Client: The target is FlgN from Sphingomonadaceae, possibly just one domain of it, and the binder is a 73-residue miniprotein.
Target sequence: MTPTVAGMRIARSVTAFETELDNLLAKSGQLLAEVAHARAATGVEAHTMQQPLARVANVQRALVGARSELMRAHRDLSNLAQKMDLGVICPEAAKLNDSAPHLDGVAAITA
Starting binder sequence: SEYGMSKEQMRELVKGNYEFAMFIAPENSEEIEKLYQIAMDIINGDDDDSDDEKLTKVLPIVVKMLDLMFPPQ

Folding the sequences together gives this model.
């Protein structure tokens, strides 16, 4: 398996994970709505169930945070994959915009 | 679309959080209403943003609604 193929498989896996996380976020909103509707129907006071409701809200907050970190990881992995495809050129070469001469002495950057 | 949260799902998410926040913290109803309108404007906006970009902009608003619901104990 080449680094390019490995990078594509990782990107696909991360994208699938992002999709499932978004589905969980959607479900968390549905849960909050169901709780609100059930309270209206039963007449139970909001303050009576504050701790259980706070726990549900904290789950949703955690899901939002997890999504943010996963998106950052996806970006970082994509950038790493690009650097591997370019033969691991140093950060200074990225600023030089590929004006560096083609050198035979650059060891084994292709695999 | 195929994967991720559609605009319809985003509206349901925002509406669910709005309804929950209005039950938990009705004293904050004016701010909750403002946040709801901002989020819906993002979702419904006729711009170049993808669904993923819209969700990324909406989620901080969802978190703000959560923060209005649960003051420090």
């Amino acid at each position: 398996m080449t680094p390019t193929v490995a990078g594509m498989r990782i990107a696909r896996s991360v994208t699938a994970f992002e999709t499932e996380l978004d589905n969980l976020l959607a479900k968390s909103g549905q849960l909050l709505a169901e709780v609100a509707h059930a309270r209206a129907a039963t007449g139970v006071e909001a303050h009576t169930m504050q701790q259980p409701l706070a726990r549900v809200a904290n789950v949703q907050r955690a899901l939002v945070g997890a999504r943010s970190e996963l998106m950052r990881a996806h970006r970082d992995l994509s950038n790493l994959a690009q650097k591997m495809d370019l033969g691991v050129i140093c950060p200074e070469a990225a600023k030089l915009n590929d004006s560096a001469p083609h050198l035979d002495g650059v060891a084994a950057i292709t695999a | 679309s195929e994967y991720g949260m559609s605009k319809e799902q985003m509206r349901e998410l925002v509406k669910g959080n709005y309804e929950f926040a209005m039950f938990i913290a009705p004293e904050n109803s004016e701010e909750i209403e403002k946040l709801y309108q901002i989020a819906m404007d993002i979702i419904n906006g006729d711009d170049d943003d993808s669904d993923d970009e819209k969700l990324t902009k909406v989620l901080p608003i969802v978190v703000k609604m959560l923060d209005l619901m649960f003051p420090p104990q």
How does the starting design sit?

Consultant: FlgN is known as a chaperone for flagellar export, and the surface used here is helical. The binder lays its first and third helices on it, with a loop at each end. In helix 1, Phe20, Phe23 and Ile24 face the target's Leu32, Ala36 and Leu53, while Glu19 hydrogen-bonds to the target's His37 and Asn17 to its Gln60. In helix 3, Leu55 and Leu59 lie near the target's Arg67, Leu66 sits over its Ala57, Gln60 and Arg61, and Asp67 forms a salt bridge with Arg61. Met5 and Phe70 add greasy contacts from the loops. Bear in mind that the structures and the binding effects alike are computed, not measured.

Client: Suppose L55M were introduced into the binder. What would happen to its binding?

Consultant: It would probably weaken, so the starting design remains the baseline. Leu55, in helix 3, rests against the target's Asp22 and Arg67; Met55 keeps only Arg67. A longer, more flexible side chain may simply settle less well here.

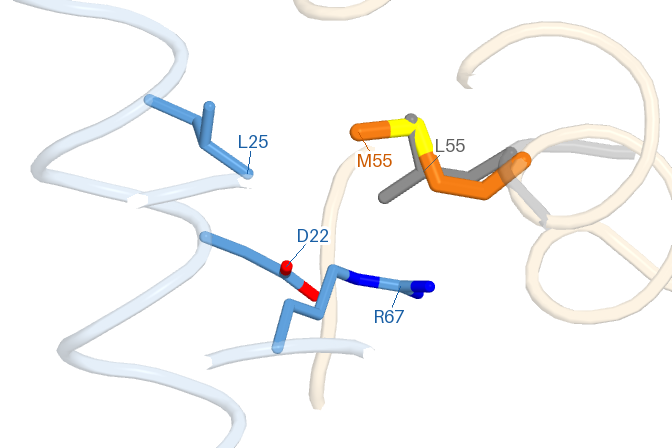
L55M, with the old side chain in gray, the new one in orange and the target's Asp22, Leu25 and Arg67 in blue. Dashes in these pictures mark polar contacts in a single prediction; the discussion ignores those that don't recur across predictions.

Client: Relative to the baseline, would L66W be expected to raise or lower binding to the target?

Consultant: Lower it, most likely, and by a lot; the baseline stands. Leu66, near the end of helix 3, covers the target's Ala57, Gln60 and Arg61. The model cannot place Trp66 with any confidence, perhaps because so bulky a ring has no room there.

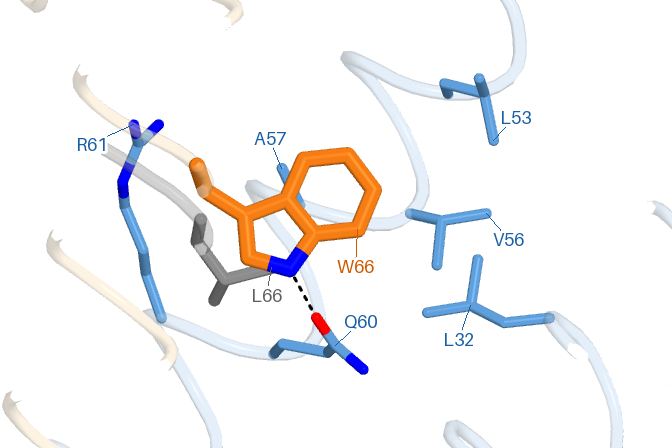
L66W beside the target's Leu32, Leu53, Val56, Ala57, Gln60 and Arg61.

Client: Should I expect E12S/L66M to boost binding?

Consultant: No, expect a steep decline, with no change of baseline. Glu12, in helix 1, only grazes the target's Gln30, and Ser12 has no lasting contact at all. Met66 still reaches Gln60 and Arg61 but gives up Ala57. That lost greasy contact may matter, though the pair can't be split to prove it.

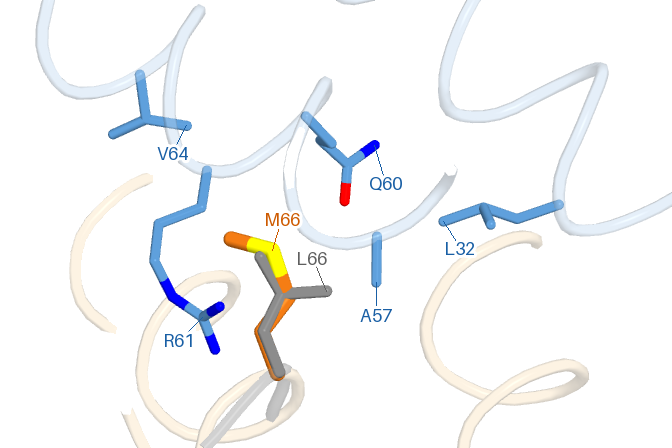
L66M, from the E12S/L66M pair, near the target's Leu32, Ala57, Gln60, Arg61 and Val64.

Client: Suppose M5T/L66M were introduced instead. What would happen to binding?

Consultant: It would probably weaken greatly, and the baseline is kept. Met5, in the first loop, covers the target's Asp22, Leu25 and Ala26; the shorter, more polar Thr5 holds none of them. Met66 this time keeps all three of Leu66's contacts. The binder's Gln9 and Glu12 pick up Ala26 and Gln30, but Ile24 loses Leu53 and Phe70 loses Gln50. Losing Met5's greasy cover is a plausible cause, but not an isolated one.

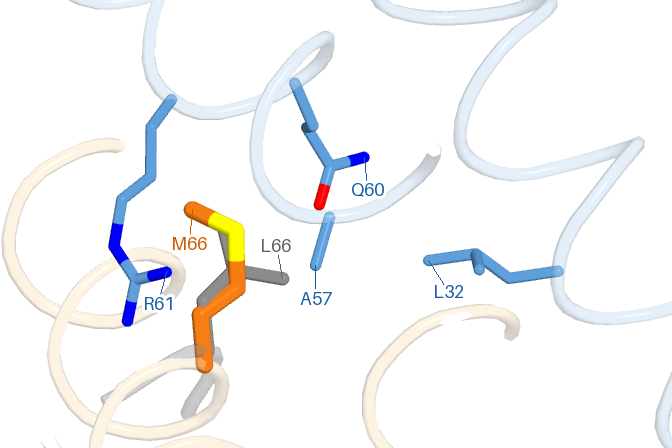
L66M, from the M5T/L66M pair, near the target's Leu32, Ala57, Gln60 and Arg61.

Client: Relative to the baseline, would F20L/F70L be expected to raise or lower binding?

Consultant: Neither; predicted binding stays about level, and the pair is not carried forward. Leu20, in helix 1, keeps Phe20's contacts with the target's Leu32, Val35 and Leu53 and adds Ala36. Leu70, in the final loop, holds Leu53 and Ala54 but drops Gln50 and Ala57, while its backbone gains a hydrogen bond to Arg61. Glu19 loses its hydrogen bond to His37. Leucine is greasy too, which may be why so little changes overall.

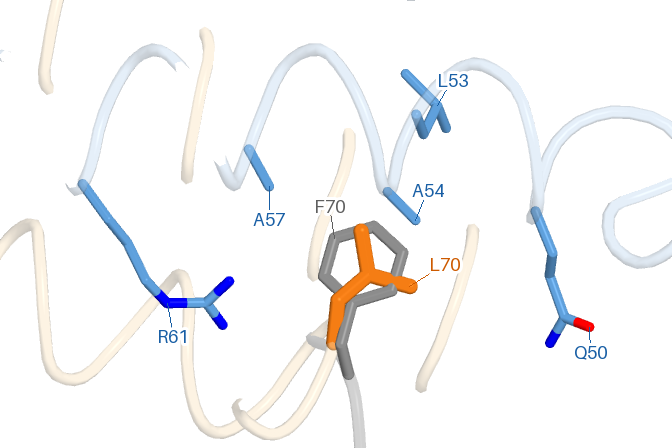
F70L, from the F20L/F70L pair, near the target's Gln50, Leu53, Ala54, Ala57 and Arg61.

Client: Should I expect F23L/L66F to boost binding?

Consultant: No, expect a large decline; the baseline stays put. Phe23, in helix 1, lies on the target's Ala36, and Leu66 on Ala57, Gln60 and Arg61. Neither replacement gets a position the model trusts. The larger ring at 66 may be too big for its site, but the two mutations can't be told apart here.

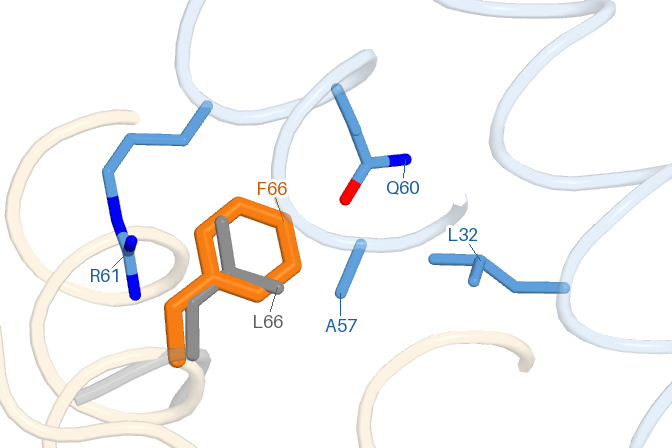
L66F, from the F23L/L66F pair, near the target's Leu32, Ala57, Gln60 and Arg61.

Client: Suppose E19R were introduced into the binder. What would happen to its binding?

Consultant: Probably little change at all, so the baseline is retained. Glu19 both touches and hydrogen-bonds to the target's His37, whereas Arg19 finds no stable partner. The inference is that this polar contact contributes little to the predicted binding.

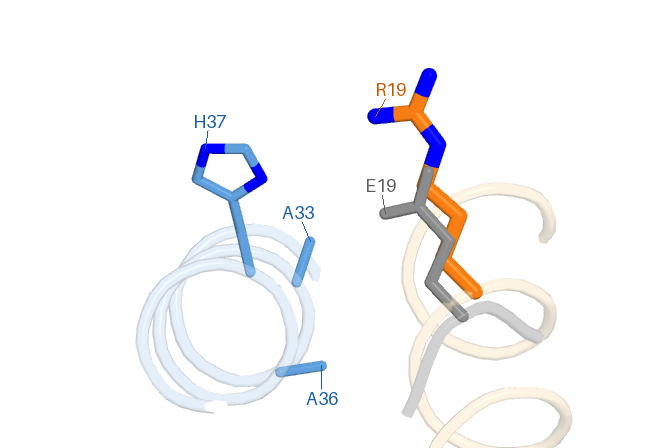
E19R near the target's Ala33, Ala36 and His37.

Client: Relative to the baseline, would E19N/L55V be expected to raise or lower binding?

Consultant: Lower it, most likely, and severely; nothing is carried forward. Asn19 swaps the His37 contacts for a faint brush with the target's Ala36. Val55 is left with a slight touch on Arg67, where Leu55 also covers Asp22, and Phe70 loses Gln50. Valine's shorter side chain may reach too little of the target, though the pair leaves the blame shared.

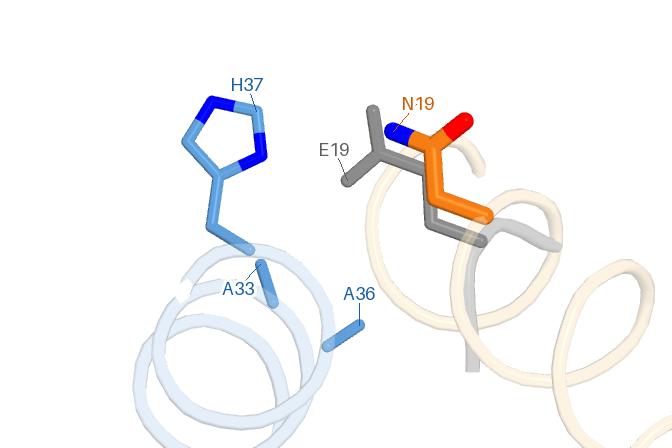
E19N, from the E19N/L55V pair, near the target's Ala33, Ala36 and His37.

Client: Should I expect V62I to boost binding?

Consultant: Yes, a boost is likely, and V62I joins the baseline. Position 62 is in helix 3 at the edge of the interface, where both Val62 and Ile62 only skim the target's Gln60. The contacts don't explain the predicted gain.

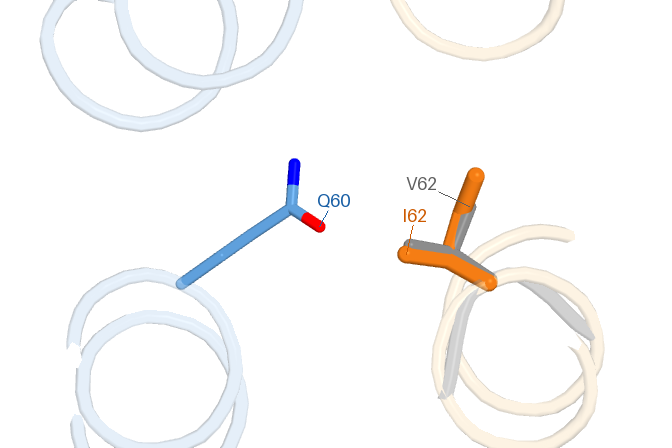
V62I beside the target's Gln60.

Client: With Ile62 in place, suppose L66I were introduced. What would happen to binding?

Consultant: It would probably weaken, and the baseline keeps Leu66. Ile66 touches the same target residues, Ala57, Gln60 and Arg61, yet in helix 1 Glu19 loses its packing on His37 and Phe23 its contact with Ala36. Isoleucine is as greasy as leucine but differently branched, so shape may be what counts here.

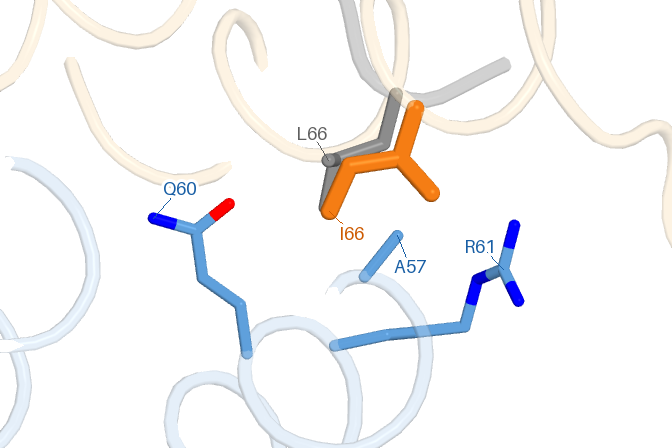
L66I near the target's Ala57, Gln60 and Arg61.

Client: Relative to the baseline, would L55Y be expected to raise or lower binding?

Consultant: Lower it, most likely, by a wide margin, so Leu55 stays. Tyr55 actually gains contacts: it hydrogen-bonds to the target's Asp22 and lies against both Asp22 and Arg67. But Thr56 loses its hydrogen bond to Arg67, and Leu59 its hold on Leu25. The bulkier ring may be disturbing its neighbours.

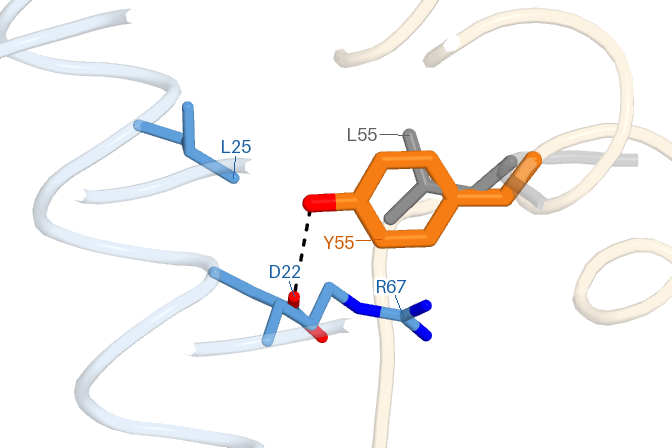
L55Y near the target's Asp22, Leu25 and Arg67.

Client: Should I expect F20L/L55M to boost binding?

Consultant: No, expect a decline; the baseline is unchanged. Leu20 trades the target's Val35 for Ala36 while keeping Leu32 and Leu53, and Met55 adds Leu25 to Arg67. Elsewhere, Asn17 loses its hydrogen bond to Gln60 and Glu19 its packing on His37. The direct contacts look sound, so they don't account for the drop.

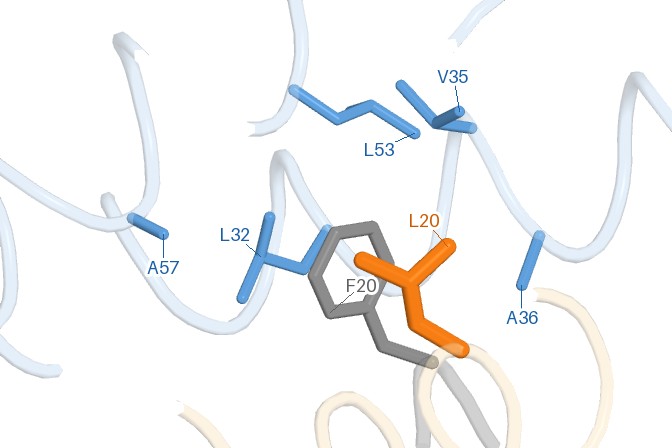
F20L, from the F20L/L55M pair, near the target's Leu32, Val35, Ala36, Leu53 and Ala57.

Client: Suppose E19S/F20A were introduced into the binder. What would happen to its binding?

Consultant: It would likely improve, and both mutations enter the baseline. Ser19 still touches the target's His37 but without the hydrogen bond. Ala20 keeps only Leu32 of the three residues Phe20 covers, while Leu66's backbone gains a hydrogen bond to Arg61. Smaller side chains may let the helix sit more comfortably, but the credit belongs to the pair.

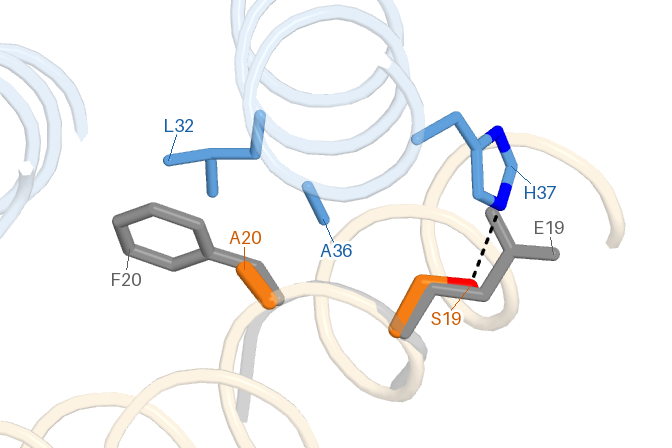
E19S/F20A near the target's Leu32, Ala36 and His37, with the old binder laid onto the new pose.

Client: Relative to this baseline, would E53D be expected to raise or lower binding?

Consultant: Neither; it would likely leave binding unchanged, and Glu53 remains. This helix 3 position has no stable target contact with either side chain, and both carry a negative charge, so a flat result is unsurprising.

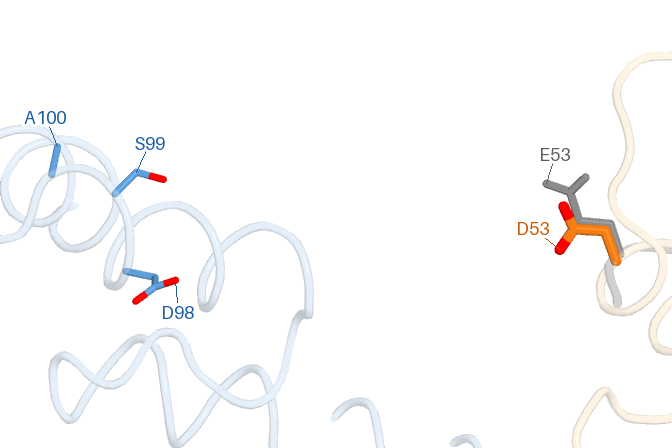
E53D, with the target's Asp98, Ser99 and Ala100 drawn.

Client: Should I expect I24V/L55K to boost binding?

Consultant: No, expect a sharp decline, with the baseline held as it is. Ile24, in helix 1, covers the target's Ala46, Gln50 and Leu53; Val24 just grazes Leu53. Lys55 forms a salt bridge with Asp22 but puts its positive charge close to Arg67. Met5 also loses Ala26, and Thr56 its hydrogen bond to Arg67. That repulsion may outweigh the salt bridge, though I24V could share the blame.

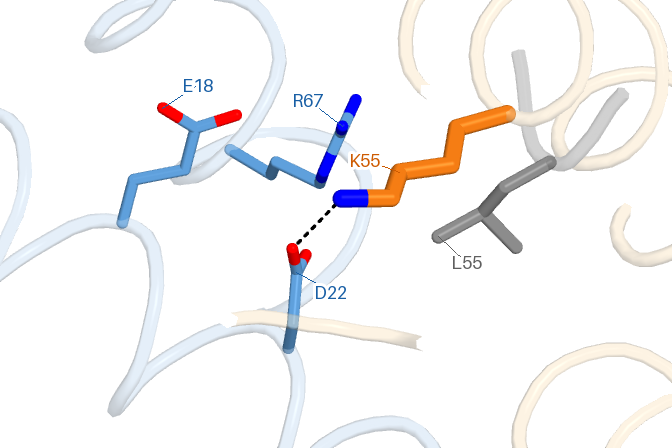
L55K, from the I24V/L55K pair, near the target's Glu18, Asp22 and Arg67.

Client: Suppose G16D/F23I were introduced into the binder. What would happen to its binding?

Consultant: It would likely improve, and both mutations are carried forward. Gly16, in helix 1, only skims the target's Gly29, Leu32 and Ala33. Asp16 rests on Gly29, Gln30 and Ala33, and its side chain hydrogen-bonds to Gln30's backbone. Phe23 spreads over Ala36, Arg39, Glu45, Ala46, Met49 and Leu53; Ile23 has a smaller set, Ala36, His37 and Ala40, plus a backbone hydrogen bond to Arg39. Asp16's new polar contact is a reasonable explanation, but the pair isn't separated.

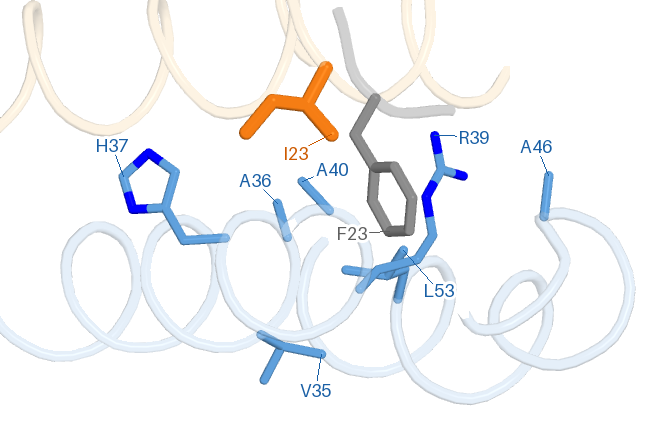
F23I, from the G16D/F23I pair, near the target's Val35, Ala36, His37, Arg39, Ala40, Ala46 and Leu53.

Client: Which design is the overall best, and what does this target want from a binder?

Consultant: The best is the last baseline, carrying G16D/E19S/F20A/F23I/V62I, and it is predicted to bind far better than the starting design.
Final binder sequence: SEYGMSKEQMRELVKDNYSAAMIIAPENSEEIEKLYQIAMDIINGDDDDSDDEKLTKVLPIIVKMLDLMFPPQ

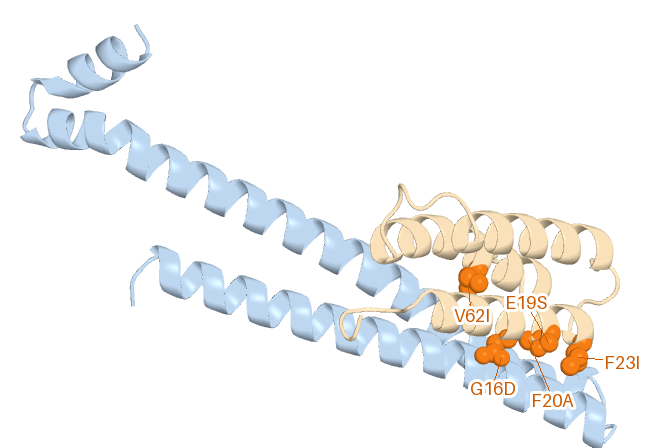
The whole final complex, with the target in pale blue, the binder in pale orange and the side chains that differ from the start as orange spheres.

Client: And the general lessons?

Consultant: The predictions favor leucine at two helix 3 positions. At 66, over the target's Ala57, Gln60 and Arg61, Trp and Ile each lower predicted binding on their own, and Met and Phe do so in pairs. At 55, beside Arg67, Met and Tyr fail alone, and Val and Lys in pairs. Avoid bulky rings at both, and be wary of a positive charge at 55.

Helix 1 is more forgiving. Position 19 tolerates Arg, so its link to His37 seems dispensable. Position 20 accepts Ala alongside E19S, so filling that space with a large ring isn't essential. Position 23 accepts Ile alongside G16D, and Asp at 16 can reach Gln30's backbone; neither is proven alone. At 62, Ile is favored over Val for reasons the contacts don't show.

Greasy side chains at 5 and 24 look worth keeping, though their replacements were only modelled alongside harmful changes at 66 or 55. Position 70 can probably be Phe or Leu. Asn17, Thr56, Leu59, Val63 and Asp67 also touch the target in the final model, with Asp67 pairing its negative charge with Arg61, but no replacement there has been modelled, so their importance remains an open question.